User: The target is phosphohistidine phosphatase from Photobacterium.

Target sequence: MKLLYIVRHAKSSWDDPELDDHDRPLNERGLKNAAEMASRFAAWQALPQRILCSTAERAFQTAQFFEQALHPHPTELATTVGLYTDSAHEVVSIIQSVPDEVERLMVVCHNPAINDLVVRLGLKTDNVPTCGLVVFAIEAETWELFGPENCQLLYFDYPKRLAH

Starting nanobody, numbered sequentially along its chain: QVQLVESGGGLVQPGGSLRLSCAASGNNITLFAMNWVRQPPGKGLEWVSGIDGFAGYTTYADSVEGRFTIIRDNDKKMVYLQMTSLKTEDTAVYYCAKGAFLPDVPPDDYEGQGTQVTVSS

Predicted complex (target, then binder):
Amino acid sequence: MKLLYIVRHAKSSWDDPELDDHDRPLNERGLKNAAEMASRFAAWQALPQRILCSTAERAFQTAQFFEQALHPHPTELATTVGLYTDSAHEVVSIIQSVPDEVERLMVVCHNPAINDLVVRLGLKTDNVPTCGLVVFAIEAETWELFGPENCQLLYFDYPKRLAH
Amino acid sequence: QVQLVESGGGLVQPGGSLRLSCAASGNNITLFAMNWVRQPPGKGLEWVSGIDGFAGYTTYADSVEGRFTIIRDNDKKMVYLQMTSLKTEDTAVYYCAKGAFLPDVPPDDYEGQGTQVTVSS
Repeated sequence: MKLLYIVRHAKSSWDDPELDDHDRPLNERGLKNAAEMASRFAAWQALPQRILCSTAERAFQTAQFFEQALHPHPTELATTVGLYTDSAHEVVSIIQSVPDEVERLMVVCHNPAINDLVVRLGLKTDNVPTCGLVVFAIEAETWELFGPENCQLLYFDYPKRLAH
Repeated sequence: QVQLVESGGGLVQPGGSLRLSCAASGNNITLFAMNWVRQPPGKGLEWVSGIDGFAGYTTYADSVEGRFTIIRDNDKKMVYLQMTSLKTEDTAVYYCAKGAFLPDVPPDDYEGQGTQVTVSS
């Protein structure tokens, strides 16, 4: 059995019009929310062995917060341009190519691909907020077999989920 | 296949205390959120409390907050509901339910027979 942690990157900045979209960093709210979500996550009994994120600056910065909060738990952080995509199908293809010795995988990427993916996998939601976290159990021996038919929803959370 | 068995219900006076137990079995049961739901006489199901499988984060319905405590023991695969300051409106059949931890959606995956709690003078 495998675990998949799906993270939408934290809120990004539009302050510098000279930057390409790919290079836009987190804004002040995004930095705060990434730190908060990573702190909540670090207390968990089951933590990722690998974090795979989009090459986009906002995704990489978000992933770094999670990687730092997991220390000294051994977690490998890597990037791929394949996660810089609007396509849920491309995200699925990237996940299906992960080596099978990875049992707990986090991916950090973008909407609309995340909204489309999590709905396909069984989360009933209109939107995953920035820095939202969705977790599935994958009843498969290999990532190649990952698909909607072997996923069970375990968890959904986001920065502004406050009591009351 | 998950099996949930509730116990610990009974007759208690207003202001009294009672502890409900839920024995849970199944693959990976400790990763799921666990919930208490109740069905008052002649009414539909009402969510009471939940606890997540990852950090043990607890949530409560407004009507029970401060009076009820949900407790999870993953080593024993047990979930408890410690009820204090019981009121007559707490009279219900109480069910344990497995689910995902979600901000706004009550669980819909319960299979037990429940345990009756009756609060009466």

Advisor: All structures and effects on binding here are computed predictions, untested by experiment.

User: What does Phe54His+Phe101Tyr do to the binder?

Advisor: Phe54 rests against target Trp44, Ala46, Leu154 and Tyr155, with a backbone hydrogen bond to Gln45. Phe101 pairs its backbone with target Leu154 and Phe156 and contacts Tyr155 and Arg161. The design is predicted to be severely damaging, and no reliable binding mode emerges. Added polarity may suit these largely hydrophobic surroundings poorly, though neither swap can be singled out.

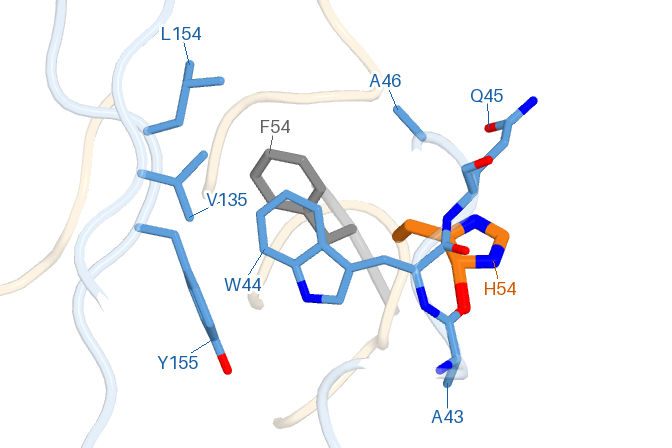
Phe54His near target Trp44, Leu154 and Tyr155, with the old side chain gray, the new one orange and target residues blue. Throughout, dashed lines are the polar contacts of just the one model drawn; the text counts only contacts that most of the models share.

User: And Phe54Pro+Pro103Ser?

Advisor: This replaces the same Phe54 ring, along with Pro103, which lies against target Phe156, Tyr158 and Arg161. The predicted effect is strongly negative, leaving the binder's placement uncertain. Both swaps plausibly sacrifice nonpolar contact, and proline may also distort the loop at 54.

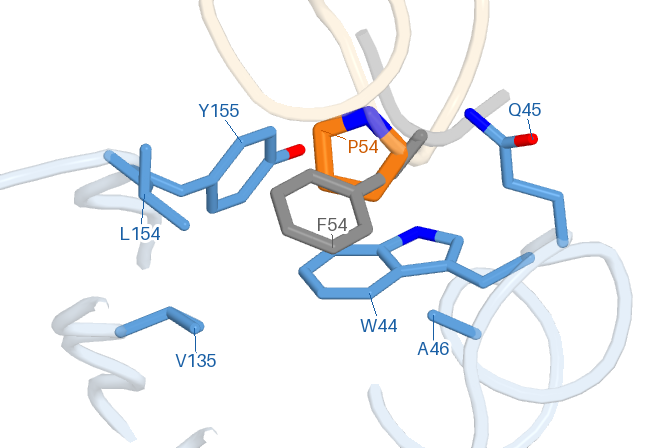
Phe54Pro overlaid on the parent's pose, near target Trp44, Gln45 and Tyr155.

User: What about Pro103Ala alone?

Advisor: Taking the proline away from target Phe156, Tyr158 and Arg161 is predicted to be damaging. The new contacts are uncertain, but alanine probably offers those aromatic rings less surface and loosens the loop.

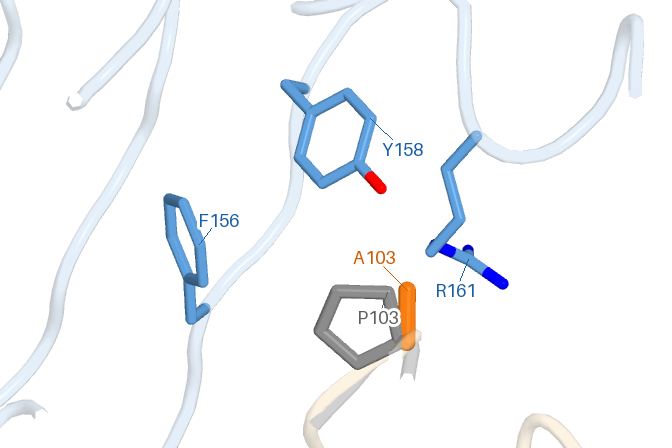
Pro103Ala beside target Phe156, Tyr158 and Arg161.

User: How does Thr30Glu fare?

Advisor: Thr30 only grazes target Gln45. The swap is predicted to be advantageous, so this design becomes the parent sequence, the basis for further swaps. Glu30 also just grazes Gln45, while binder Asp52 and Tyr57 lose their packing against target Tyr155 and Arg161, respectively. The contacts do not explain the gain.

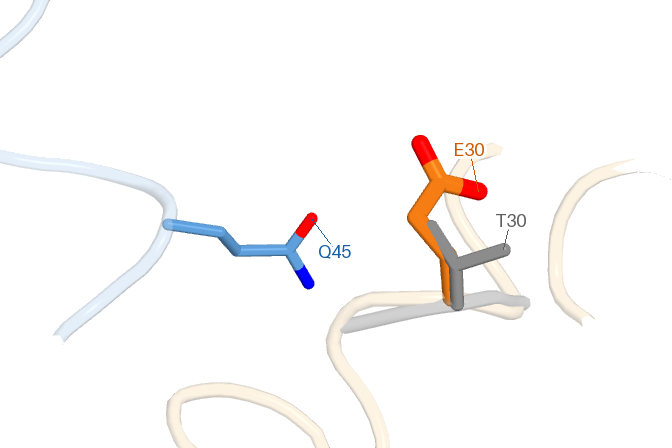
Thr30Glu next to target Gln45.

User: What happens with Phe32Asn+Pro103Trp?

Advisor: Phe32 covers target Gln152 and Leu154, and Pro103 meets target Phe156, Tyr158 and Arg161. The pair is predicted to be highly damaging, with no dependable model of the complex. Asparagine may give up hydrophobic contact, tryptophan may be too bulky, or both.

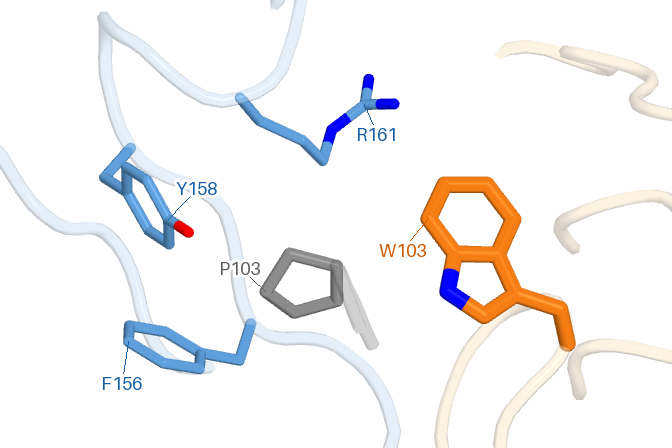
Pro103Trp superimposed on the parent's pose, with target Phe156, Tyr158 and Arg161.

User: And Tyr57Arg+Pro103Gly?

Advisor: Tyr57 brushes target Arg161 and Leu162, while Pro103 sits against target Phe156, Tyr158 and Arg161. The predicted effect is negative. Arg57 gains a salt bridge to target Asp157, a hydrogen bond to Tyr155 and packing against Leu162. However, Gly103 hardly reaches the target, and hydrogen bonds from binder Phe101 to target Phe156 and binder Asp104 to target Tyr158 disappear. A more flexible loop may cost more than the arginine supplies.

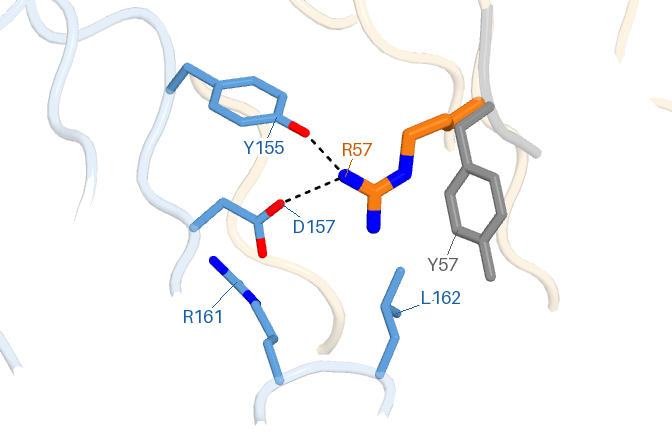
Tyr57Arg among target Tyr155, Asp157, Arg161 and Leu162.

User: What does Phe101Arg do?

Advisor: Phe101 leans on target Tyr155 and Arg161 while its backbone bonds to the target strand. This swap is predicted to be very damaging. No trustworthy pose results, perhaps because it removes the ring and brings positive charge near target Arg161.

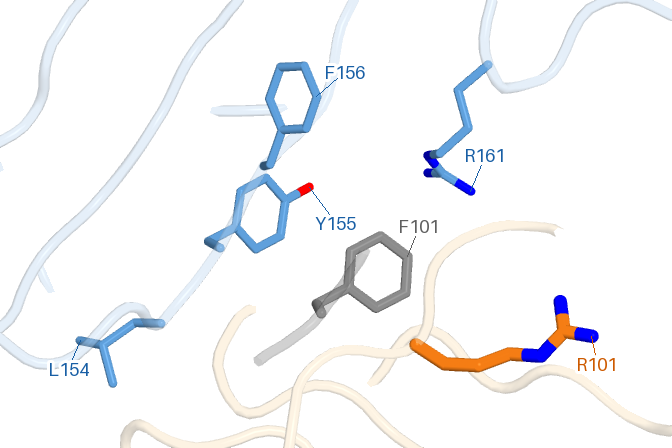
Phe101Arg placed on the parent's pose, near target Tyr155, Phe156 and Arg161.

User: How about Ala100Thr?

Advisor: Ala100 nestles against target Leu153 and Leu154. The predicted effect is sharply negative, and the binding geometry is unresolved. A branched, polar side chain probably fits poorly so close to the target strand.

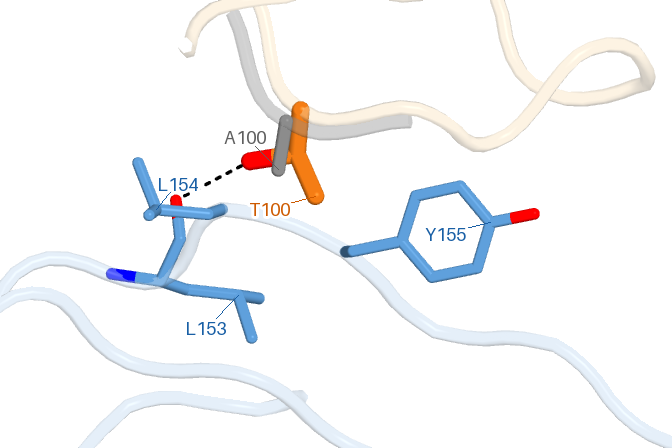
Ala100Thr beside target Leu153, Leu154 and Tyr155.

User: And Phe101Trp?

Advisor: The old ring contacts target Tyr155 and Arg161, with backbone bonds to Leu154 and Phe156. The predicted effect is positive, and the swap joins the parent sequence. Trp101 keeps those bonds and the Tyr155 contact, though not the Arg161 packing. Binder Leu31 now meets target Gln45 and binder Ala55 meets target Ala43, while Phe54 leaves target Ala46. The larger ring may seat the binder better while preserving aromatic contact.

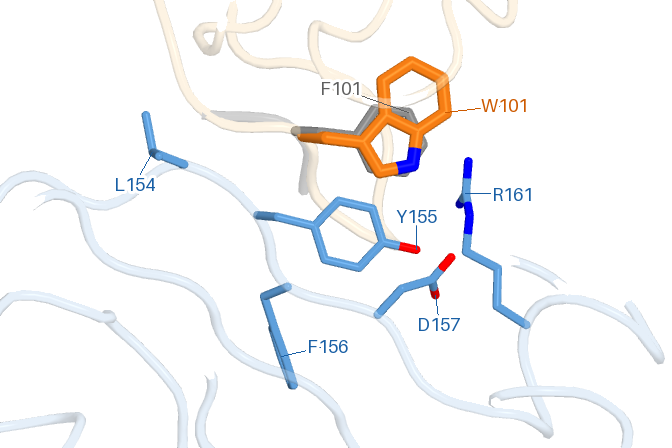
Phe101Trp alongside target Leu154, Tyr155 and Phe156.

User: What comes of Phe54Ser?

Advisor: Phe54 now lies among target Trp44, Val135, Leu154 and Tyr155. Serine is predicted to be severely damaging, giving no credible docked arrangement. Its small, polar side chain likely leaves this hydrophobic patch uncovered.

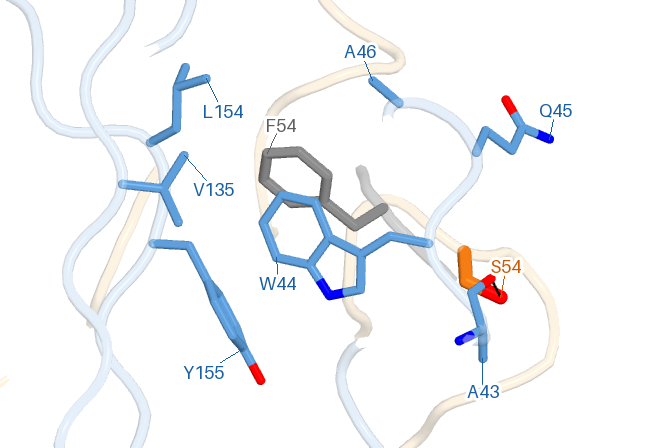
Phe54Ser amid target Trp44, Val135, Leu154 and Tyr155.

User: What about Phe32Ile+Leu102Val?

Advisor: Phe32 presses on target Gln152 and Leu154, while Leu102 skims target Leu123, Leu153, Phe156 and Arg161. Together their predicted effect is strongly negative, and the new contacts cannot be assigned. Both replacements remain hydrophobic, suggesting that size or shape matters at one or both positions.

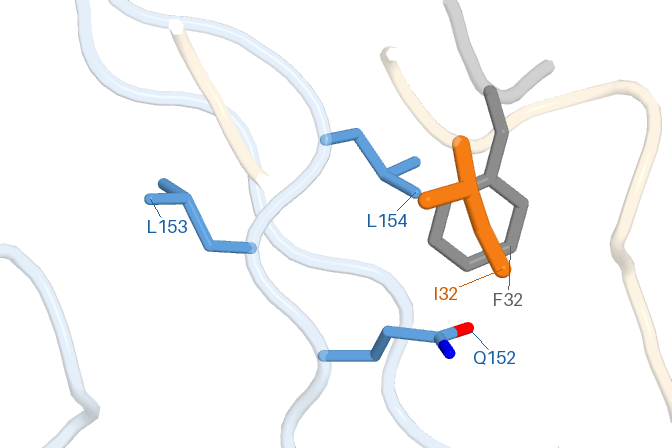
Phe32Ile near target Gln152, Leu153 and Leu154.

User: How does Asn28Gly+Lys98Arg compare?

Advisor: Asn28 contacts target Met1, and Lys98 only just reaches target Gln152. The design is predicted to be advantageous and becomes the parent sequence. Arg98 hydrogen-bonds to Gln152, Gly28 largely releases Met1, and binder Leu31 picks up target Ala46. Arginine's reach may help, as may glycine's flexibility, but their contributions are not separated.

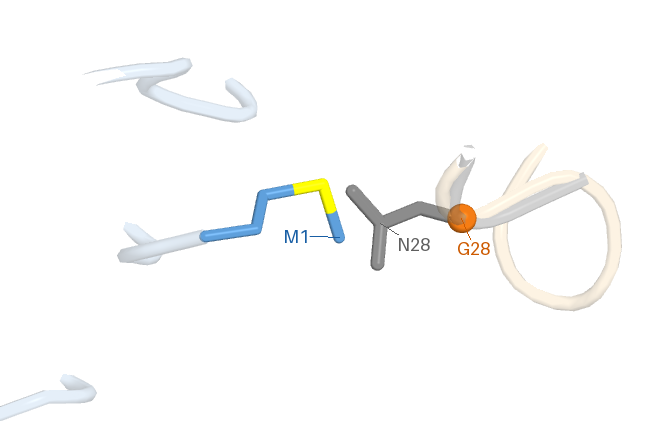
Asn28Gly next to target Met1.

User: And Arg98Asn?

Advisor: Arg98 makes that hydrogen bond to target Gln152. Replacing it is predicted to be highly damaging. Asn98 retains only a glancing contact, and binder Phe54 trades target Val135 for Ala46. Since lysine also lacks the bond, lost length or positive charge may contribute too.

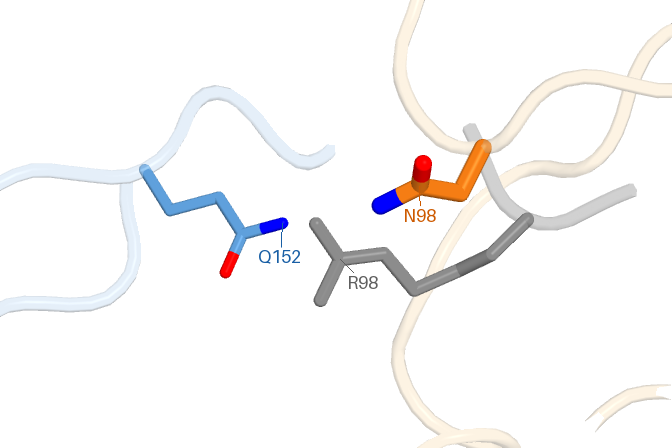
Arg98Asn facing target Gln152.

User: What happens with Glu30Asp+Leu31Ile?

Advisor: Glu30 brushes target Gln45, while Leu31 spans target Leu3, Gln45, Ala46 and Leu154. The predicted effect is heavily negative. Asp30 gains a hydrogen bond involving backbone with Gln45, but Ile31 holds only Leu3 and Leu154. Isoleucine's earlier branching may limit its reach, although the aspartate could share responsibility.

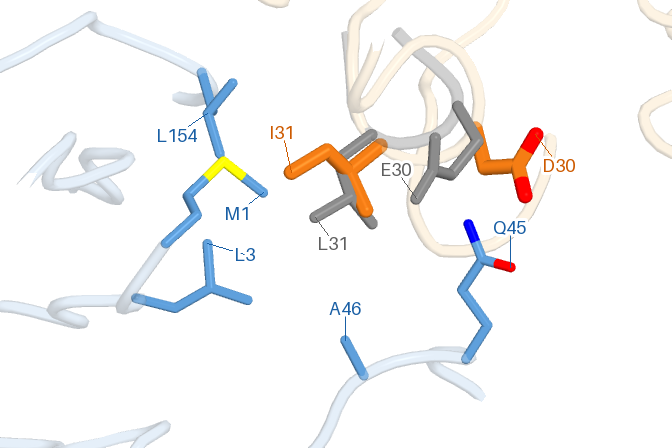
Glu30Asp+Leu31Ile near target Leu3, Gln45, Ala46 and Leu154.

User: How about Phe54His+Ala55Arg?

Advisor: Phe54 occupies the patch around target Trp44, and Ala55 touches target Ala43 on a helix. This combination is predicted to be very damaging, with no well-defined complex. Histidine may be too polar, as suspected earlier, and arginine may crowd the helix.

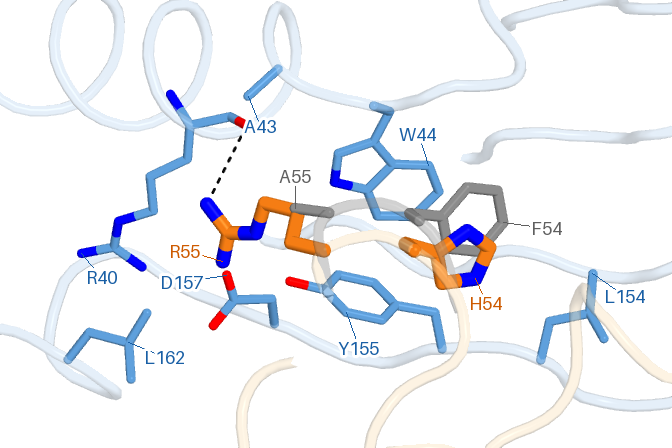
Phe54His+Ala55Arg near target Ala43, Trp44 and Tyr155.

User: And Leu31Lys?

Advisor: Leu31 is tucked against target Leu3, Gln45, Ala46 and Leu154. Lysine's predicted effect is strongly negative. The binder cannot be placed reliably, probably because a charge is costly in this mostly nonpolar spot.

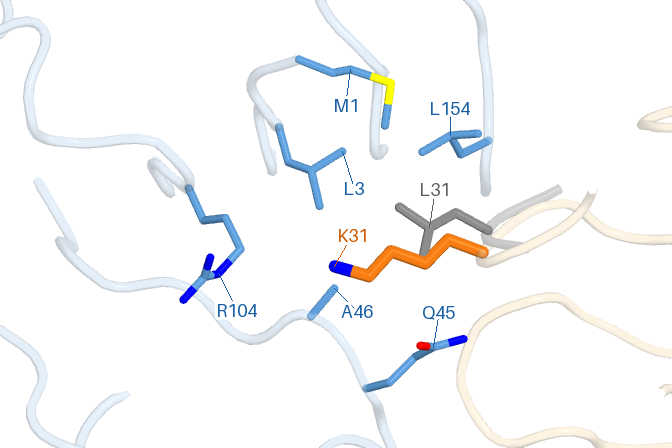
Leu31Lys overlaid on the parent's pose, among target Leu3, Ala46 and Leu154.

User: Which design ranks highest, and what does this target want?

Advisor: The design carrying Asn28Gly+Thr30Glu+Lys98Arg+Phe101Trp is predicted to be far better than the start: QVQLVESGGGLVQPGGSLRLSCAASGNGIELFAMNWVRQPPGKGLEWVSGIDGFAGYTTYADSVEGRFTIIRDNDKKMVYLQMTSLKTEDTAVYYCARGAWLPDVPPDDYEGQGTQVTVSS

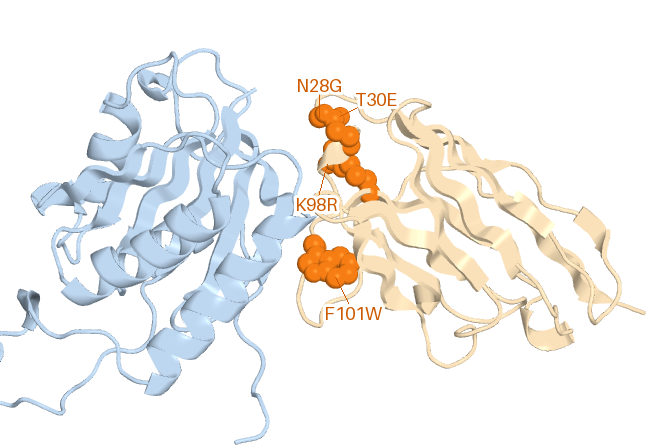
The whole final complex, with the target pale blue, the binder pale orange and side chains that differ from the start as orange spheres.

The predictions favor a closely fitted, mostly hydrophobic surface along the target strand from Gln152 to Phe156 and the neighboring patch around Trp44. On the binder, that means a large aromatic at 101, preferably tryptophan, with its backbone paired to the strand, flanked by a small Ala100 and a rigid Pro103. Phe54 and Leu31 cover the hydrophobic patch, and a long Arg98 reaches target Gln152. Phe32 also appears worth keeping, though it is only changed in combination. Gly28 and Glu30 belong to the favored design but make little direct contact.

The predictions disfavor polar or charged replacements at 31 and 54, arginine at 101, threonine at 100, a short asparagine at 98 and removing the proline at 103, even when a new salt bridge forms elsewhere.